Interviewer: The target is an HTH gntR-type domain-containing protein from Saccharopolyspora: MGLNPGDKRPAYQQVADNLRRMIVTGELAPGDQLPSISALREEYGISPMTARAAIKELSSAGLVVVRQGQGAFVLEGAAAKTDLTVDDLAELFQQLSSAVETLTQRVAEIEAKLPADQEKSEPQGRKRGR

The starting antibody Fv has a heavy chain (HC) and a light chain (LC), each numbered sequentially: VH: QVQLQHSGGGLEQPGGSLRISCAASGFRVSDHDMSWVRQAPGKGLQWVSTIYDLGNETHYADSVRGRFTVSRDTSKNMVYLQMNSLRVEDTALYYCVKQDPLNDFWGQGTLVTVSS VL: DIQMTQSPATLSVSPGETVTLSCRASQSIYYNLAWYRHKAGQAPMILVSGASTRASGAPARFSGSGYGTEFTLTITSLQSEDFAVYYCLQLNEYPFTFGQGTKVEVK

Computed backbone of the complex, before any changes:
């Protein structure tokens, strides 16, 4: 179930907004195919009409193109065509925070593997040539 | 103002054919799912068919599949239900319905009577 | 096909009472349920879509809830126009199917 219980907006708007956010944040890249109507129905627990209404909203906003029999596809430049919202910024910030946490852990692992050669090499702080 | 004007109802013999129509004003029939729902005398509501807002995809109740065809004419802003191989159990008041995700709008219906 | 079962079949109540109608689906339909009020001689009127979203134009005394297979419609402070037949409709998959109806009548 992908709908937010605390969100009072209609289901089709919530779905459209989630998909728009994936486009803006790069989770769905230009040329990528959106989830099928069946997949949207299963993920969000929505009717076929609601799923189609969400896709229609994205198409009307110029973010996707519907190709009959194949599905809906992200248009080139779609992320630039829509304004960032506070929720978009929050998602982008969460993505950045997760990446920083990952990098911090990897740096800590690297630092733990470094030898303590500096203590043995220069205990008095003298320069060494070579 | 949204309006749905019904026409084409009447009396037919079993095995006959009839086309009923729904003229829409205040919206374009191509922008919404359009459905037919019927109610037989003394019975509850039964969904009959839907034509999608985009393309020509159509769906039918099992009891009418292969006999009924839903269609639309976007230039006339009309929805049609072609009913072939009519049966006595198809006797009902037929409603045309404009469907949206949050709401819908129903016409007042047209009566189709099938009897010998 | 998904079978929708409404209960009770008939409910006799007085104006001003609060009533709760039930609708059960034979399999999960998630939130994909609408409620209708049908007065004799009039077209059905949608009251609730998506199990719990009141339709525009529907009086505030109507509220819906439910998910999966169990759904309810609550009518607070029942008015004279509420003596009618009520239907639930599943919109999860074709063919769409109505329940058999609940008749609400004056006591």

Where do they meet?

Designer: Every structure and effect on binding here comes from computation, not experiment. HC Asp33 and Asp53 face the target's basic Arg52 and Lys56, while CDR-H3 rests against target Pro10 and Tyr12. CDR-L1 meets the target's Gly45–Ser47 loop, and CDR-L3 reaches its Arg41.

Interviewer: Does the LC Tyr30→Ser + LC Asn32→Phe candidate lose affinity?

Designer: Yes, a large loss is predicted. LC Tyr30 lies against target Gly45, and LC Asn32 hydrogen-bonds to the backbone of target Gly45 and Ser47. The candidate has no reliable placement, but serine offers less surface and phenylalanine cannot supply those bonds, so either could contribute.

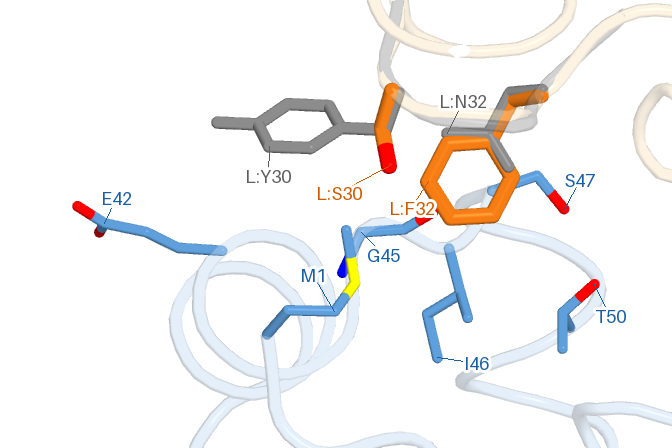
LC Tyr30→Ser + LC Asn32→Phe on the earlier pose, with old side chains gray, new ones orange and target residues, including Gly45 and Ser47, blue. Dashes in these pictures mark polar contacts in a single prediction; the text counts only contacts that most of the models share.

Interviewer: Does HC Asp33→Asn + HC Asp53→Tyr strengthen or weaken the complex?

Designer: It greatly weakens the modelled complex, leaving its geometry uncertain. Both aspartates form salt bridges with target Arg52, and HC Asp53 also pairs with target Lys56. Removing negative charge from this basic patch is the likely cost.

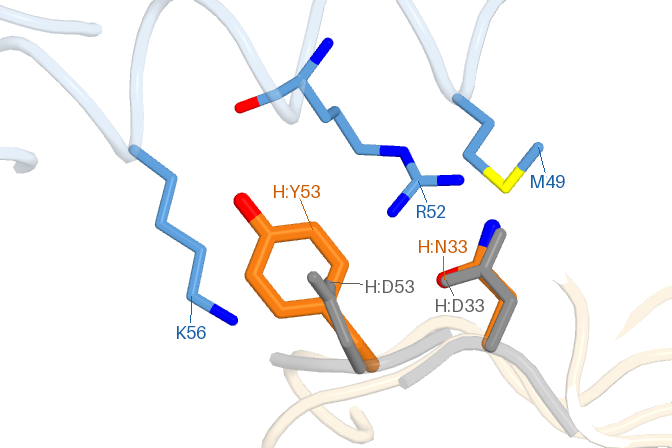
HC Asp33→Asn + HC Asp53→Tyr on the earlier pose, with target Met49, Arg52 and Lys56.

Interviewer: What does HC His32→Tyr do to binding?

Designer: It weakens predicted binding. This CDR-H1 histidine has no consistent contact with the target, and the candidate cannot be placed reliably, so contacts don't explain the loss.

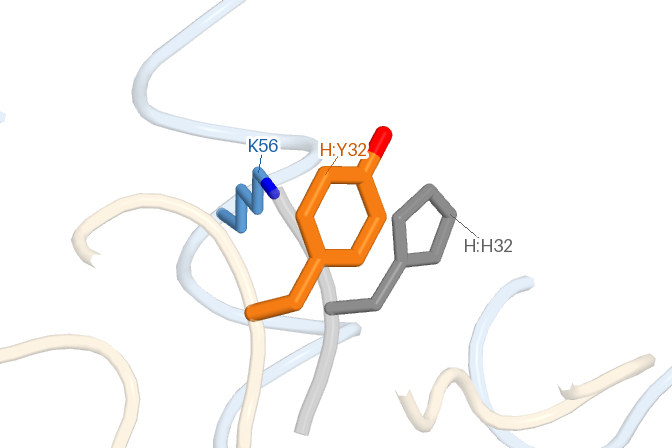
HC His32→Tyr, with target Lys56.

Interviewer: Does HC Pro101→Ile + LC Tyr30→Asn + LC Asn32→Met compromise binding relative to the best design so far?

Designer: Yes, severely, in the prediction. HC Pro101 normally sits against target Tyr12, and the LC residues hold the target's Gly45 loop. No dependable arrangement emerges. Methionine cannot reproduce asparagine's hydrogen bonds, though any of these mutations may share the blame.

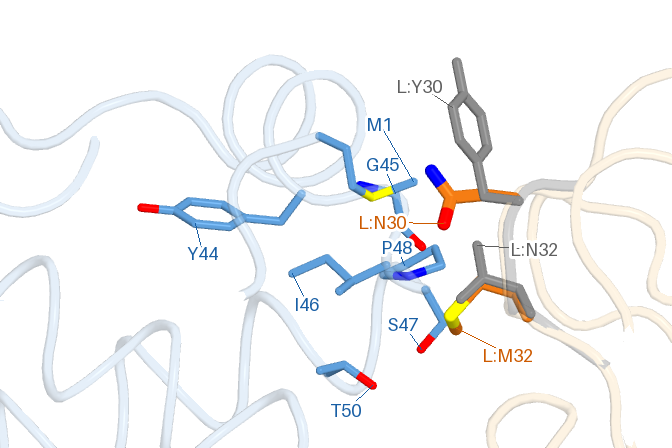
LC Tyr30→Asn + LC Asn32→Met on the earlier pose, with target Gly45, Ile46 and Ser47.

Interviewer: Would HC His32→Tyr + HC Tyr52→Glu + LC Tyr31→Lys outcompete the best design so far?

Designer: Yes, it is predicted to, and all three carry forward. HC Glu52 keeps tyrosine's contact with target Arg52 and adds a salt bridge. HC Tyr32 makes no lasting contact, and LC Lys31 gives up a faint touch on target Gly45. The new charge pair is a plausible cause, but it isn't isolated.

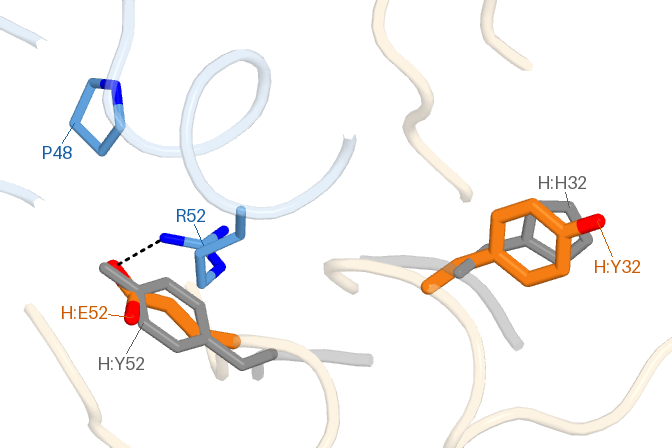
HC His32→Tyr + HC Tyr52→Glu, with target Pro48 and Arg52.

Interviewer: Good or bad for binding: HC Asp100→Thr?

Designer: Good, by prediction, and it is kept. Both residues only graze target Met49 from CDR-H3, so contacts don't explain the gain. Perhaps a neutral side chain is easier to accommodate near methionine.

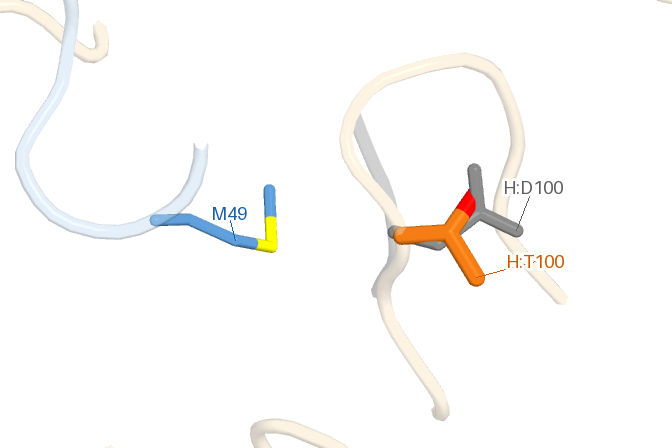
HC Asp100→Thr, with target Met49.

Interviewer: Does the HC Asp33→Thr + HC Gly55→Ser candidate lose affinity?

Designer: Yes, predicted affinity falls sharply, and its placement is unresolved. HC Asp33 touches target Met49 and pairs with target Arg52, a salt bridge threonine cannot make. HC Gly55 only brushes target Gln68, although replacing glycine could also strain CDR-H2.

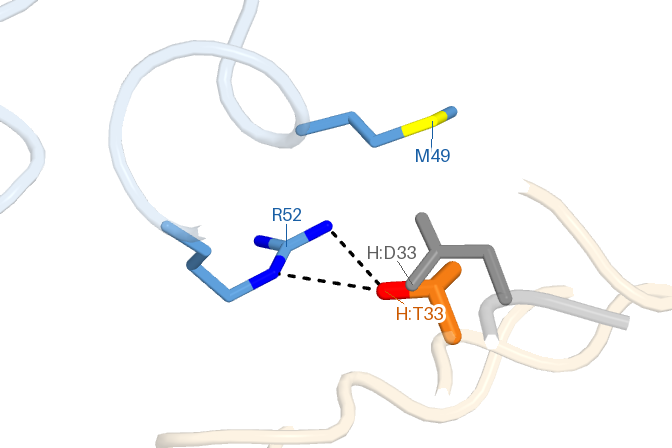
HC Asp33→Thr, with target Met49 and Arg52.

Interviewer: Does LC Asn32→Arg strengthen or weaken the complex?

Designer: It weakens the computed complex greatly, with no trustworthy pose. Asparagine fits against target Ile46 and Ser47 while bonding to the loop's backbone. Arginine can donate hydrogen bonds too, but is probably too long for that fit.

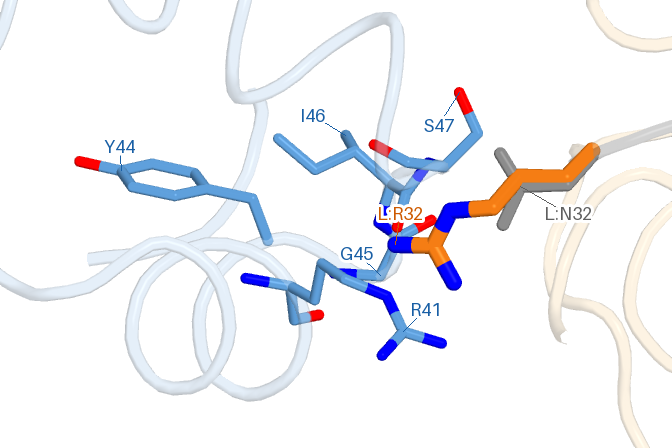
LC Asn32→Arg on the earlier pose, with target Arg41, Gly45, Ile46 and Ser47.

Interviewer: What does HC Asp31→Thr + HC Asp33→His + HC Leu54→Ile do to binding?

Designer: Predicted binding is far weaker, and the new contacts are uncertain. HC Asp31 bonds to target Lys56 through its backbone, which threonine could preserve, and HC Leu54 leans on that lysine. Losing HC Asp33's charge beside target Arg52 is my main suspect, without clearing the others.

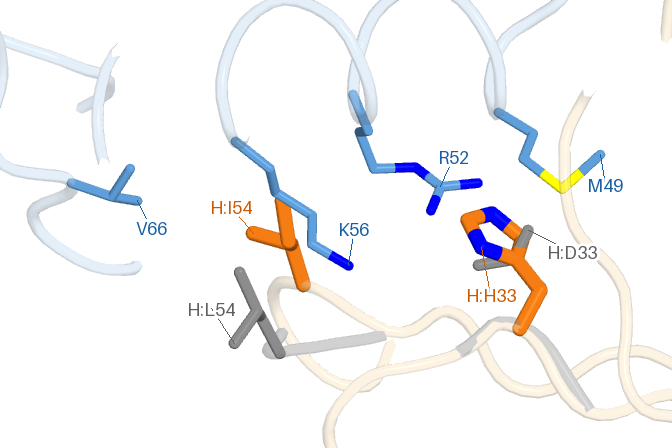
HC Asp33→His + HC Leu54→Ile on the earlier pose, with target Met49, Arg52 and Lys56.

Interviewer: Does LC Tyr94→Phe compromise binding relative to the best design so far?

Designer: Yes, the predicted loss is large. Either ring lies against target Pro48, but elsewhere HC Leu54 loses contact with target Lys56. Removing the hydroxyl may shift how the antibody sits; the local contacts don't explain so large an effect.

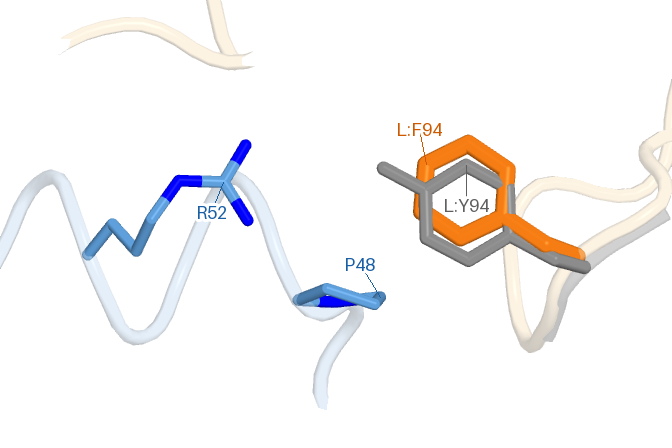
LC Tyr94→Phe, with target Pro48 and Arg52.

Interviewer: Would HC Asp53→Val + HC Thr100→Ser + LC Asn92→Gly outcompete the best design so far?

Designer: No, it is expected to lose badly, and it finds no convincing placement. Valine cannot keep HC Asp53's salt bridges to target Arg52 and Lys56. That seems costlier than altering HC Thr100's glancing contact with target Met49, though glycine might also loosen LC Asn92's backbone bond to target Arg41.

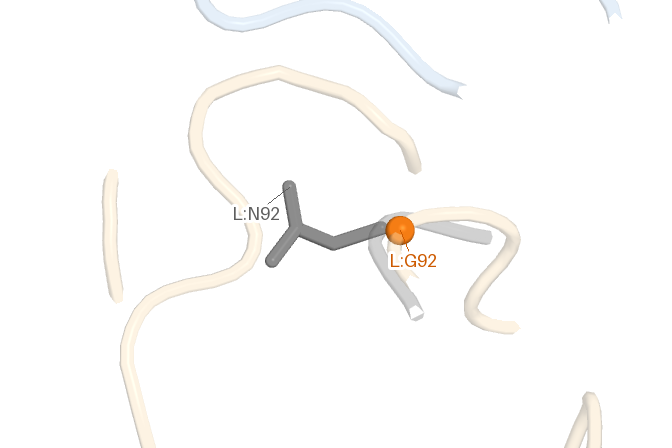
LC Asn92→Gly, with no target residue close enough to draw.

Interviewer: Good or bad for binding: HC Asn56→Gly + LC Asn92→Ser?

Designer: Good, the prediction says, and both carry forward. HC position 56 has no stable target contact before or after, and LC Ser92 retains the backbone hydrogen bond to target Arg41. The contacts leave this gain unexplained.

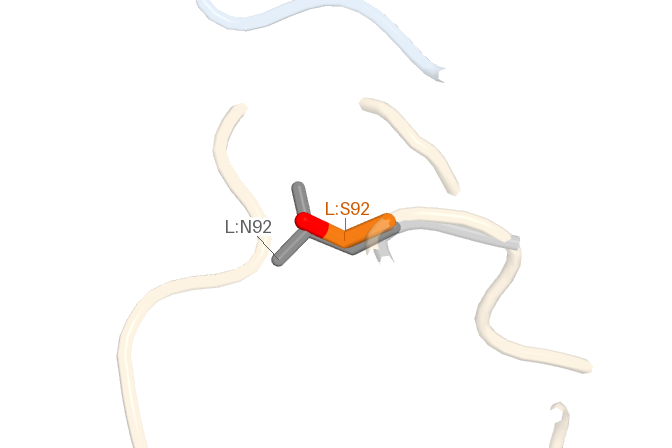
LC Asn92→Ser, with no target residue close enough to draw.

Interviewer: Does the LC Tyr30→Phe + LC Ser92→Asp candidate lose affinity?

Designer: Yes, computed affinity drops. LC Phe30 still meets target Gly45, while LC Asp92 keeps the backbone bond and adds a salt bridge to target Arg41. The cost of stripping water from aspartate, or of losing tyrosine's hydroxyl, may outweigh that addition.

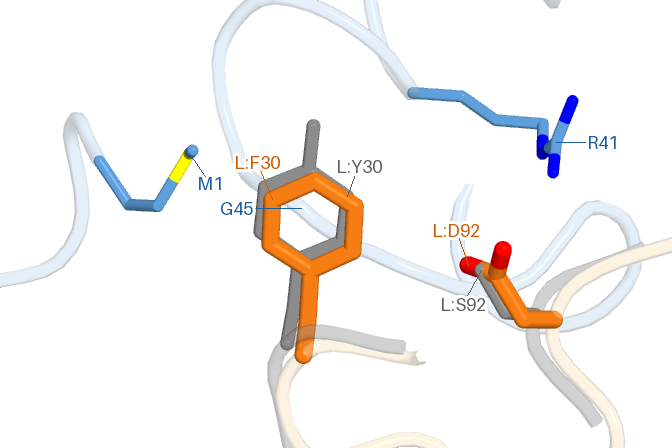
LC Tyr30→Phe + LC Ser92→Asp, with target Met1, Arg41 and Gly45.

Interviewer: Does LC Asn32→Ile strengthen or weaken the complex?

Designer: It greatly weakens the predicted complex. Isoleucine touches target Gly45, Ile46 and Ser47 but loses the hydrogen bonds to their backbone, and LC Tyr94 comes away from target Pro48. Filling this space apparently cannot replace asparagine's polar amide.

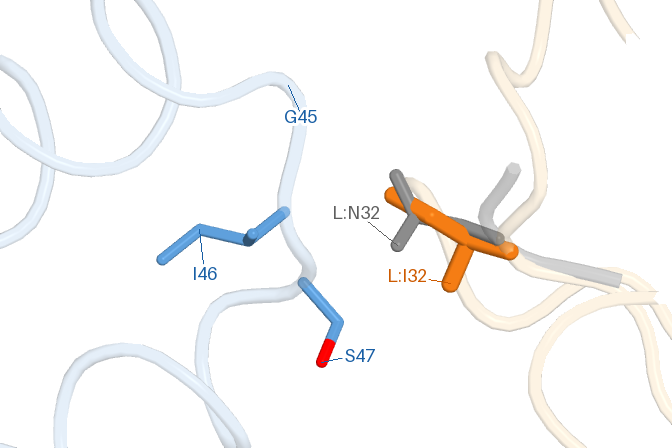
LC Asn32→Ile, with target Gly45, Ile46 and Ser47.

Interviewer: What does HC Asp33→Asn + HC Gln99→Ile + LC Ser92→Val do to binding?

Designer: It sharply weakens modelled binding, with no reliable arrangement. HC Gln99's contact with target Met49 and LC Ser92's bond to target Arg41 may both suffer. Asparagine keeps HC Asp33's size without its charge, again suggesting that pairing with target Arg52 matters.

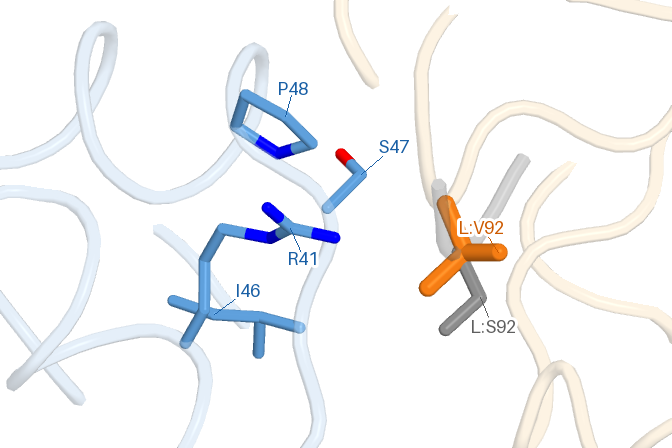
LC Ser92→Val, with target Arg41, Ile46, Ser47 and Pro48.

Interviewer: Does HC Asp33→Glu + LC Tyr30→Leu compromise binding relative to the best design so far?

Designer: Yes, heavily, by prediction. Yet glutamate keeps the target Met49 contact and Arg52 salt bridge, and leucine still touches target Gly45. HC Pro101 even gains contact with target Thr50, and LC Tyr94 a hydrogen bond to target Arg52. Contacts don't account for the loss; the longer acid or missing aromatic ring might.

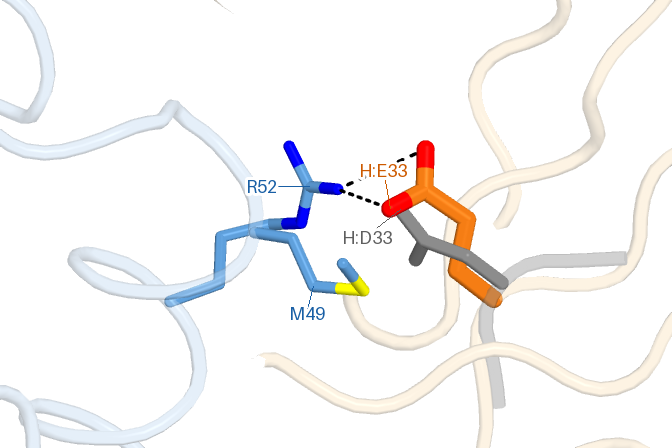
HC Asp33→Glu, with target Met49 and Arg52.

Interviewer: Which design comes out best overall?

Designer: The one carrying HC His32→Tyr + HC Tyr52→Glu + HC Asn56→Gly + HC Asp100→Thr + LC Tyr31→Lys + LC Asn92→Ser, predicted to bind far better than the start: VH: QVQLQHSGGGLEQPGGSLRISCAASGFRVSDYDMSWVRQAPGKGLQWVSTIEDLGGETHYADSVRGRFTVSRDTSKNMVYLQMNSLRVEDTALYYCVKQTPLNDFWGQGTLVTVSS VL: DIQMTQSPATLSVSPGETVTLSCRASQSIYKNLAWYRHKAGQAPMILVSGASTRASGAPARFSGSGYGTEFTLTITSLQSEDFAVYYCLQLSEYPFTFGQGTKVEVK

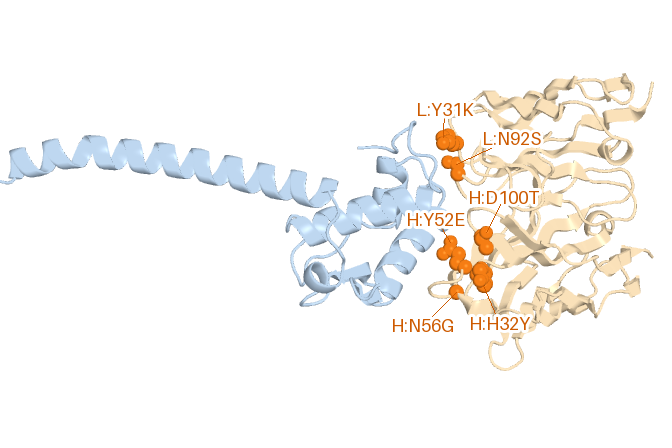
The whole final complex, with the target pale blue, the binder pale orange and side chains that differ from the start as orange spheres.

Interviewer: What does this target want from a binder?

Designer: The predictions favor acids around target Arg52: HC Asp33, Glu52 and Asp53, the last also reaching target Lys56. They favor a small amide, LC Asn32, against the target's Gly45–Ser47 backbone, tyrosine over phenylalanine at LC 94 beside target Pro48, and threonine over aspartate at HC 100.

Around these, HC Pro101 and Leu102 give target Tyr12 a nonpolar surface, HC Leu54 lies along the basic patch, HC Gln99 meets target Met49, and LC Tyr30 covers target Gly45. HC Asp31 and LC Ser92 contribute backbone hydrogen bonds.

The predictions argue against bulky or nonpolar replacements for LC Asn32. Every candidate changing HC Asp33, HC Asp53 or LC Tyr30 also fares worse, though always alongside other mutations. And an extra salt bridge, such as one to target Arg41, does not guarantee better predicted binding.